The target is a fatty acid-binding protein type 2-like sequence from Veneridae, possibly one domain of the protein: MANDMKKFQEIFEGEWKWDRDENLVEAMKKMGNPEKEIEMFAGCKPTITFKLEGDYAFMNYEMVPGMGHKCTFKFNEEFDSKDELSGDNPTFHNKETATLTEDGVMVWVTKNQLTGPGKIDTYSEWFVKDGELHTPSSPLDDRSYKCNRIFKKVQK

The starting design is a 68-residue minibinder: MKLKLNEKGFSPPQKALVEEVEDILEEDLDEGIDLDEAVDRVFDKVGDKYEDDEIKAILYLLVVMIRR

Folding the sequences together gives this model.
């Protein structure tokens, strides 16, 4: 098992439930998202599941149970992520690269493959602090402005 | 206009909600109702039967798909 996969498992593995947001609505407005889409997105309480699948990291991001985006990836290797719920007209399609730092931060560089309002490239840093998963995100070309969705670990 | 999410993995109540929302939006949009108004009408019609975050998640996907 690669060292970064073992560290990923130790830090992130499990189920994480949305707890709160910081600056989400304002950041989405600044990124060009229409107000109704912001309202609907921000009104959801997603769950994130991380685990290992063989030699790959697995993530499932569910807005509600059964309505999720799943991906498998290796660190430092670009992969496609694409909405499979919307048939031929995906609501997102990105090229993603994830890196795990020595400090245990999962860094995402996301290159948007779609055009339109809010379809920009982003930079995110995912980390666990004080038992909470933080996911601050900003435009790739403007790191001064960020939002954060914060999750708590689900105890099963 | 035909609106259809991939329902694989949804429970029967979730499938019913998705199909109900799709039908409401398709009918309203075909009649020329503004998208933001059509969204509000979905909440009026199904809001007492389903959780708010479920409705919002489905509407988010459909609205983004329509505006593309």

The site combines a helical stretch of the target (Lys36, Glu37, Met40, Phe41) with strand residues Met63, Val64 and Met67 and nearby loops. The binder meets it mainly through helix 3, with contributions from its first two helices and an early loop. Every structure and binding effect here is computed, with nothing measured. Each variant is made from the incumbent, the best design so far, and compared with it.

What does Q14E+R67G do?

Prediction: It is strongly deleterious. The swaps remove binder Gln14, which hydrogen-bonds to the backbone of target Pro65, and binder Arg67, which rests on target Pro34 and salt-bridges Glu37. No reliable binding arrangement emerges, and either loss could matter.

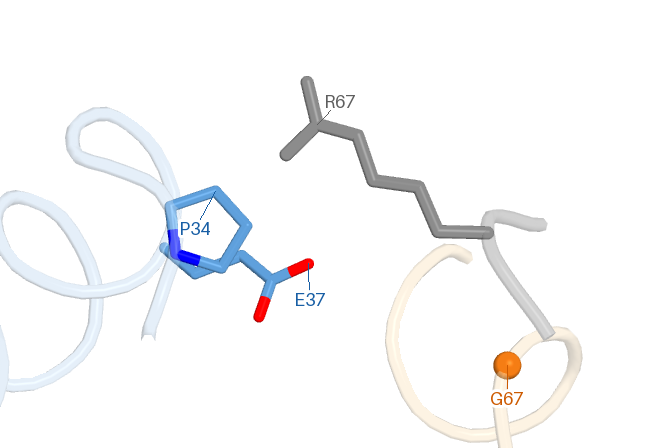
R67G overlaid on the incumbent's pose near target Pro34 and Glu37, with old side chains gray, new ones orange and target residues blue. Here and below, any dashes link polar atoms that lie close in one sampled model; a bond that most other predictions lack is treated as absent in the text.

How does V39E+R67L fare?

Prediction: It scores far below the incumbent. Binder Glu39 gains a salt bridge to target Lys36, but binder Asp40 loses its own. Leu67 lies against target Lys36 and Glu37 yet cannot pair with the acid, a plausible cost.

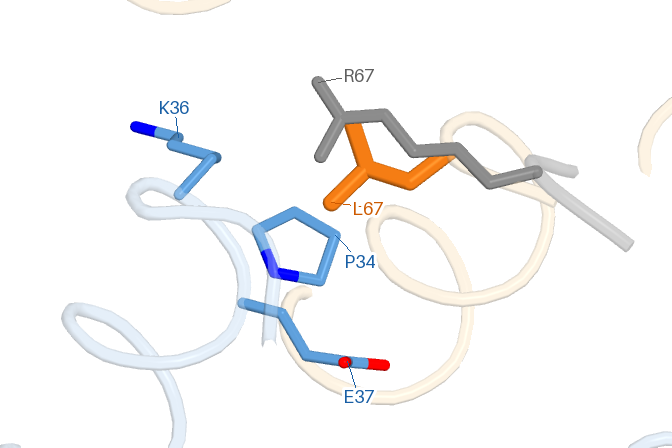
R67L with target Pro34, Lys36 and Glu37.

What about V39Y+E54M+L59V?

Prediction: A much weaker binder is expected. In the incumbent, Val39 grazes target Lys36 and Met40, Glu54 touches Val64, and Leu59 covers Met40. The variant's placement is too uncertain to reveal a cause.

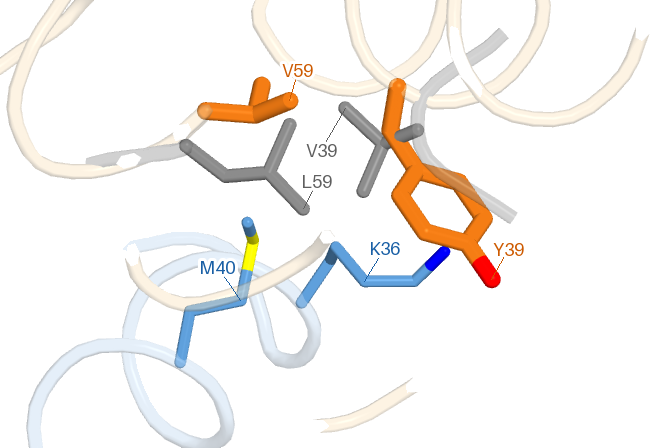
V39Y and L59V with target Lys36 and Met40.

Where does L5I+N6D+I58Y+R67W land?

Prediction: It underperforms badly in silico, without a dependable pose. Binder Asn6 normally hydrogen-bonds to the backbones of target Glu84 and Leu85, and Ile58 contacts Met67. Trp67 also forfeits the charge pairing with target Glu37, though four swaps obscure the blame.

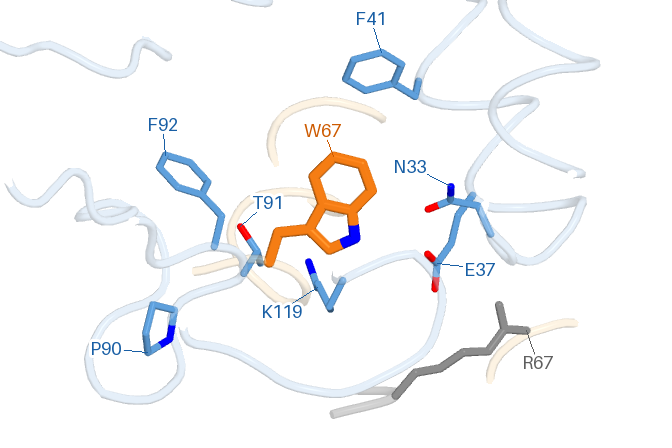
R67W overlaid on the incumbent's pose near target Glu37, Phe41 and Phe92.

What follows from N6L+I58V+Y60W+V63Q?

Prediction: Affinity is expected to fall sharply. Binder Tyr60 sits among target Glu37, Phe41 and Met63, where tryptophan may be too bulky, and Leu6 has no hydrogen-bonding side chain. Without a trustworthy complex, both explanations are tentative.

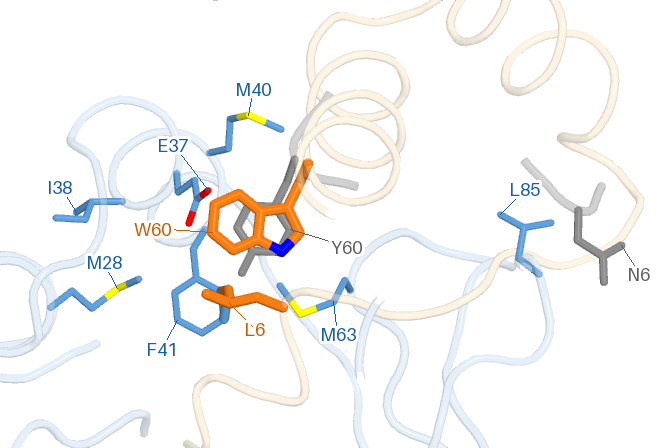
Y60W and N6L with target Glu37, Phe41, Met63 and Leu85.

How does A16E+E54Y+V63S compare?

Prediction: It is beneficial and becomes the incumbent. Binder Tyr54 extends beyond target Val64 to Pro65 and Met67, hydrogen-bonding to the Pro65 backbone; a ring probably suits this greasy patch better than an acid. Ser63 gives up contact with target Met40 but hydrogen-bonds to Glu37. Position 16 makes no lasting contact either way.

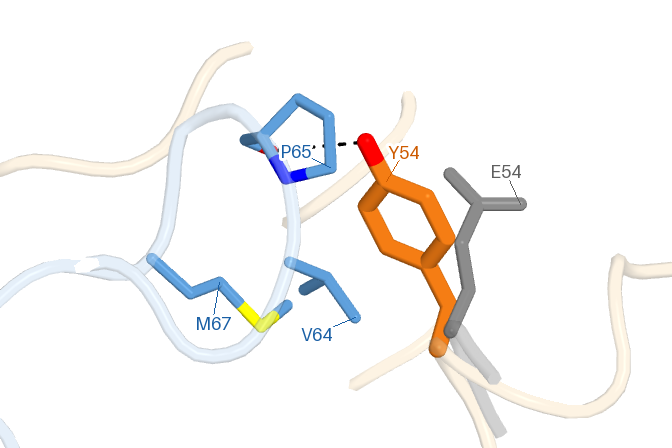
E54Y with target Val64, Pro65 and Met67.

What happens with Q14M+Y60F+V64R+R68Q?

Prediction: It outperforms the incumbent in silico, and all four swaps carry forward. Binder Met14 trades the hydrogen bond to target Pro65 for nonpolar contact with Met67, while Phe60 keeps tyrosine's neighbors. Arg64 brings positive charge beside target Glu37 and hydrogen-bonds to the Thr91 backbone. Together these may outweigh the loss of Arg68's contacts with target Asn89, Pro90 and Leu114, and of Tyr54's hydrogen bond.

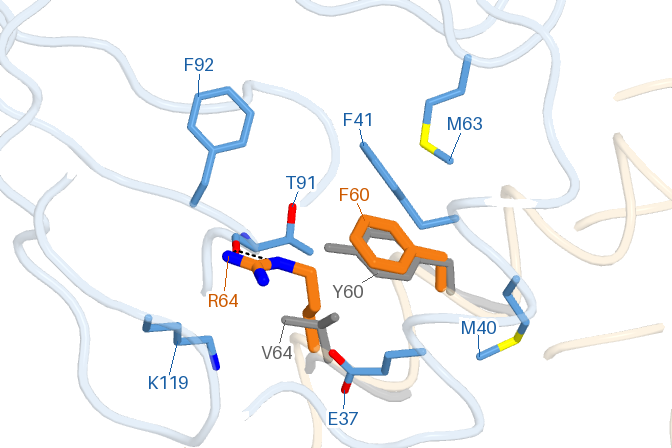
Y60F and V64R with target Glu37, Phe41, Met63 and Thr91.

And L5Y+D40Q+F60L+R67E?

Prediction: It is expected to reduce affinity greatly, and no credible pose forms. The swaps remove the charges pairing with target Lys36 and Glu37, and Glu67 may repel the latter. Leu60 also offers less surface to target Phe41 and Met63.

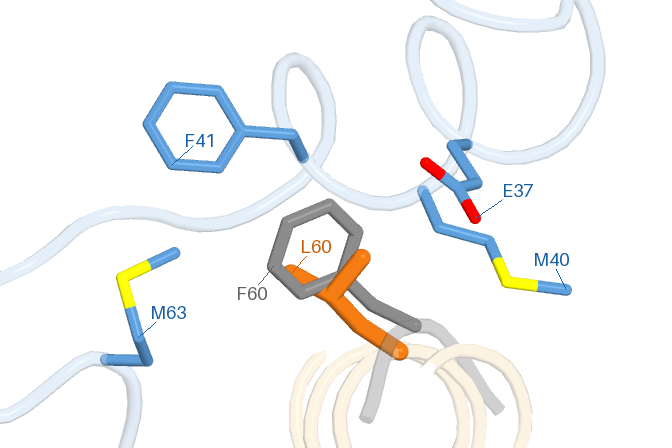
F60L with target Glu37, Met40, Phe41 and Met63.

What is the effect of M14L+Y54I+L59F?

Prediction: It falls far below the incumbent's score. Binder Ile54 retains target Val64 but loses Pro65, and Ile58 leaves Met67. Leu14 still reaches target Met67, and Phe59 still meets Met40, so the contacts hardly explain so large a drop.

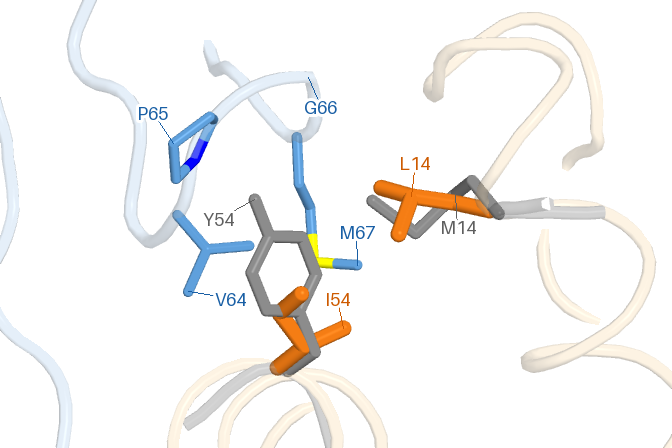
M14L and Y54I with target Val64, Pro65, Gly66 and Met67.

What becomes of N6I+M14F+D53W+Y54L?

Prediction: The combination is severely deleterious, leaving its placement unresolved. It removes the binder's Asn6 amide and Tyr54 ring and substitutes bulky tryptophan where Asp53 touches target Cys44 and Val64. Any of these might contribute.

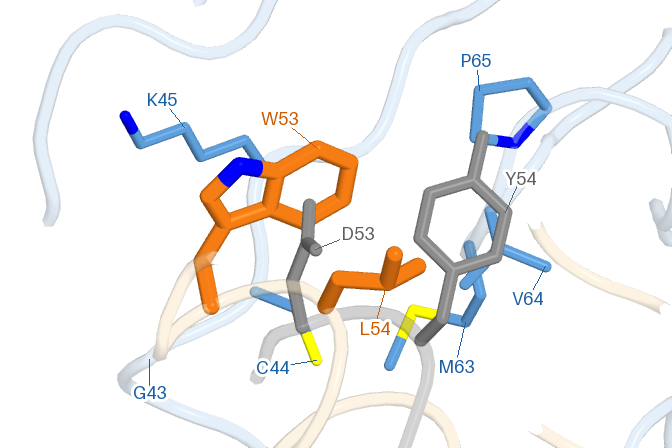
D53W and Y54L with target Cys44, Val64 and Pro65.

How about L59V+F60K?

Prediction: This is expected to be a far weaker binder. Lys60 would put a charge against target Phe41 and Met63, probably a poor match despite nearby Glu37. However, no convincing complex appears, and Val59 may share responsibility.

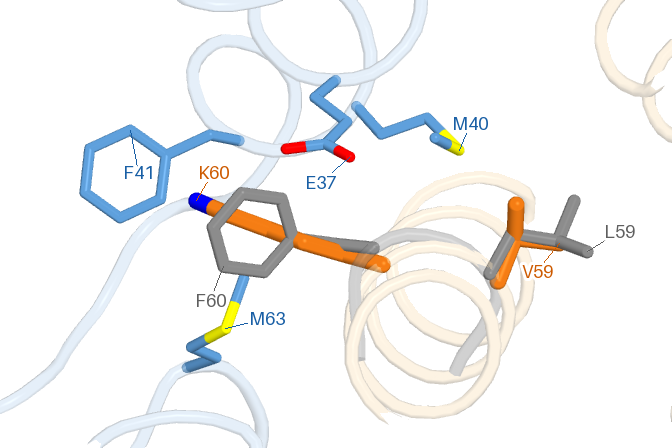
F60K and L59V overlaid on the incumbent's pose near target Glu37, Met40, Phe41 and Met63.

What does R64A+Q68H bring?

Prediction: It underperforms in silico. Binder Ala64 still touches target Thr91 but loses the backbone hydrogen bond and the contact with Glu37. His68 gains a hydrogen bond to target Lys119, apparently too little compensation.

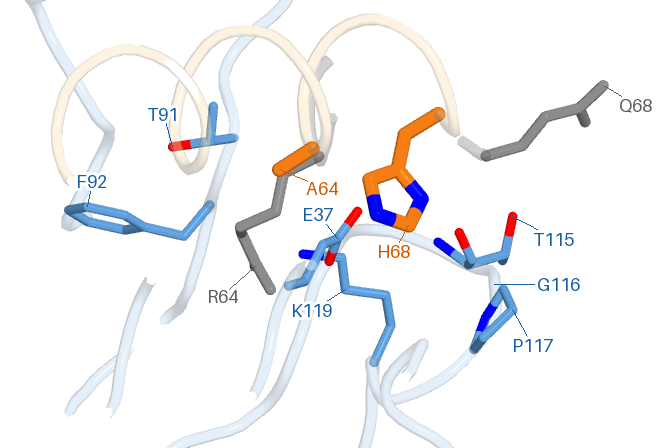
Q68H and R64A with target Glu37, Thr91 and Lys119.

Where does Y54F+L61E stand?

Prediction: It is about neutral, so the incumbent stays. Binder Phe54 keeps target Val64 and Pro65, suggesting the ring matters more than the hydroxyl. Glu61 remains on target Leu85 and hydrogen-bonds to His69, but approaches acidic Asp83; these effects may cancel.

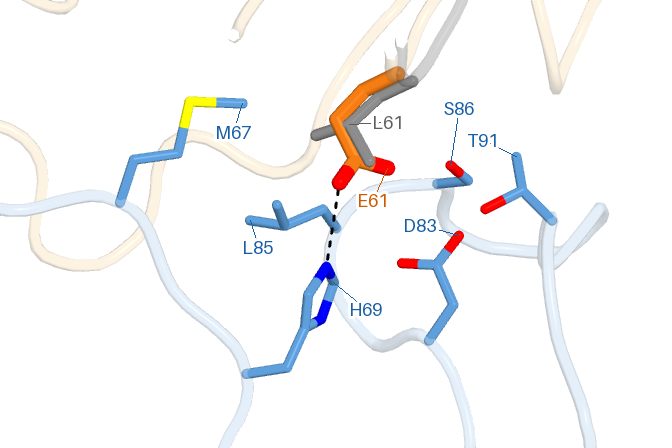
L61E with target His69, Asp83 and Leu85.

What comes of D40E+D53M+Y54G?

Prediction: Reduced affinity is expected. Binder Glu40 keeps its charge yet loses the salt bridge to target Lys36, hinting that length matters. Met53 adds contact with target Lys45, but Gly54 only brushes Val64 and no longer covers Pro65.

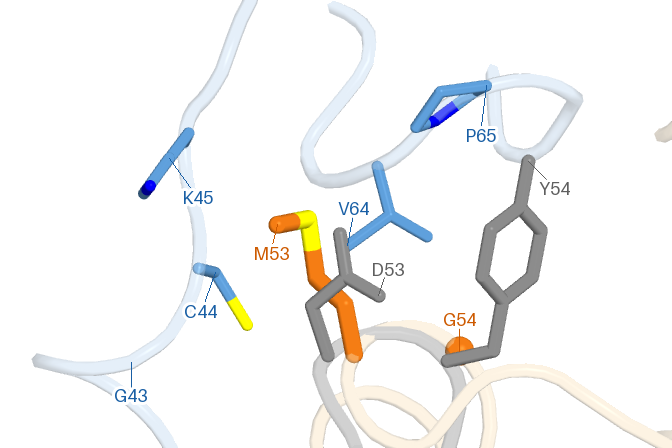
D53M and Y54G with target Cys44, Lys45, Val64 and Pro65.

How does V39I+L59T perform?

Prediction: It scores above the incumbent and replaces it. The longer binder Ile39 now sits firmly on target Met40, the smaller Thr59 stays in contact, and binder Phe43 joins them. Tyr54 regains its hydrogen bond to target Pro65. Better enclosure of Met40 may help, though Phe43 also reaches it in the lower-scoring variant containing L59F.

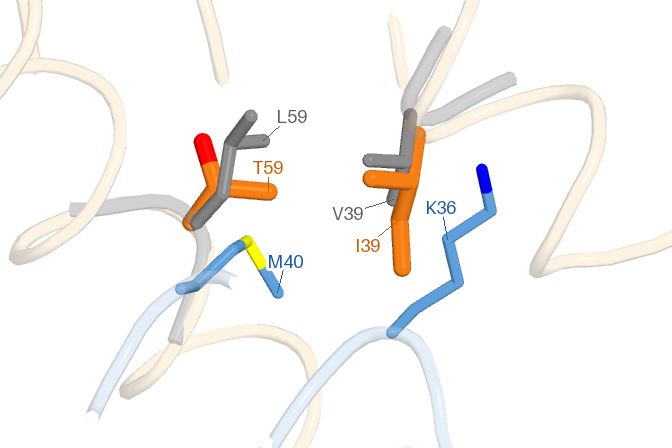
V39I and L59T with target Lys36 and Met40.

What results from R64D+Q68Y?

Prediction: It is deleterious. Binder Asp64 salt-bridges target Lys119, but places negative charge near Glu37 and loses arginine's Thr91 hydrogen bond and Phe92 contact. Tyr68 exchanges a backbone hydrogen bond with target Pro90 for one with Pro117 and lies along that loop, seemingly without offsetting those costs.

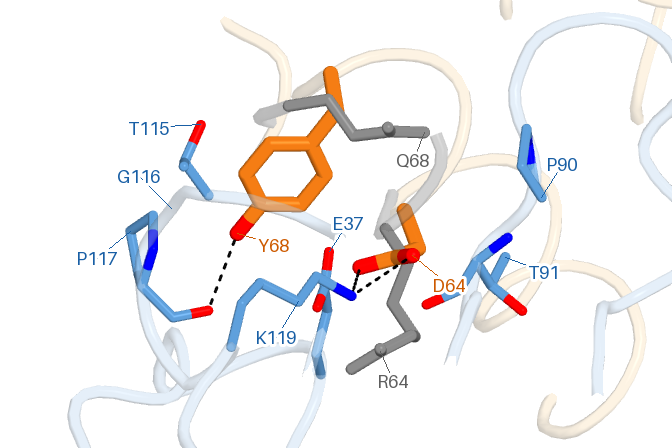
R64D and Q68Y with target Glu37, Thr91, Pro117 and Lys119.

The best design carries Q14M+A16E+V39I+E54Y+L59T+Y60F+V63S+V64R+R68Q. It scores far above the start, with a confidently predicted interface: MKLKLNEKGFSPPMKELVEEVEDILEEDLDEGIDLDEAIDRVFDKVGDKYEDDYIKAITFLLSRMIRQ

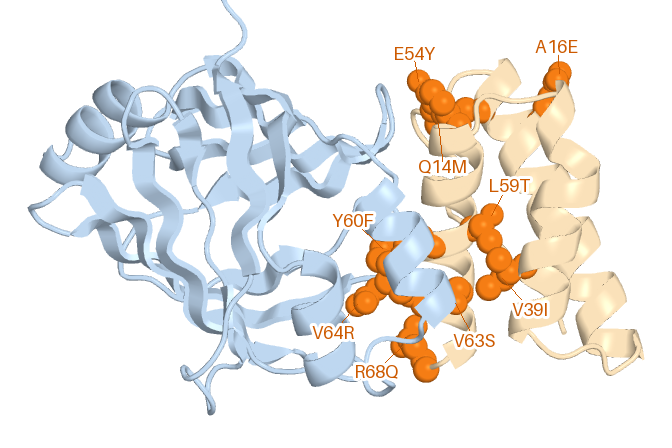
The final complex, with the target pale blue, the binder pale orange and changed side chains as orange spheres.

What does this target want? Because swaps always come in groups, individual preferences remain inferences. The predictions favor a nonpolar center: phenylalanine at binder position 60 against target Phe41, Met63 and Phe92, an aromatic ring at 54 over Val64 and Pro65, and Met14 and Ile58 against Met67. Binder Ile39, Phe43 and Thr59 surround target Met40.

At the edges, they favor complementary polar groups: binder Ser63 and Arg67 facing target Glu37, Arg64 reaching Thr91, Asp40 pairing with Lys36, and Asn6 bonding to the Glu84 backbone. Position 61 appears to tolerate glutamate. The predictions argue against replacing Asn6, Asp40 or Arg67, losing the ring at 54, putting tryptophan, leucine or lysine at 60, or introducing acids at 64 or 67, beside target Glu37.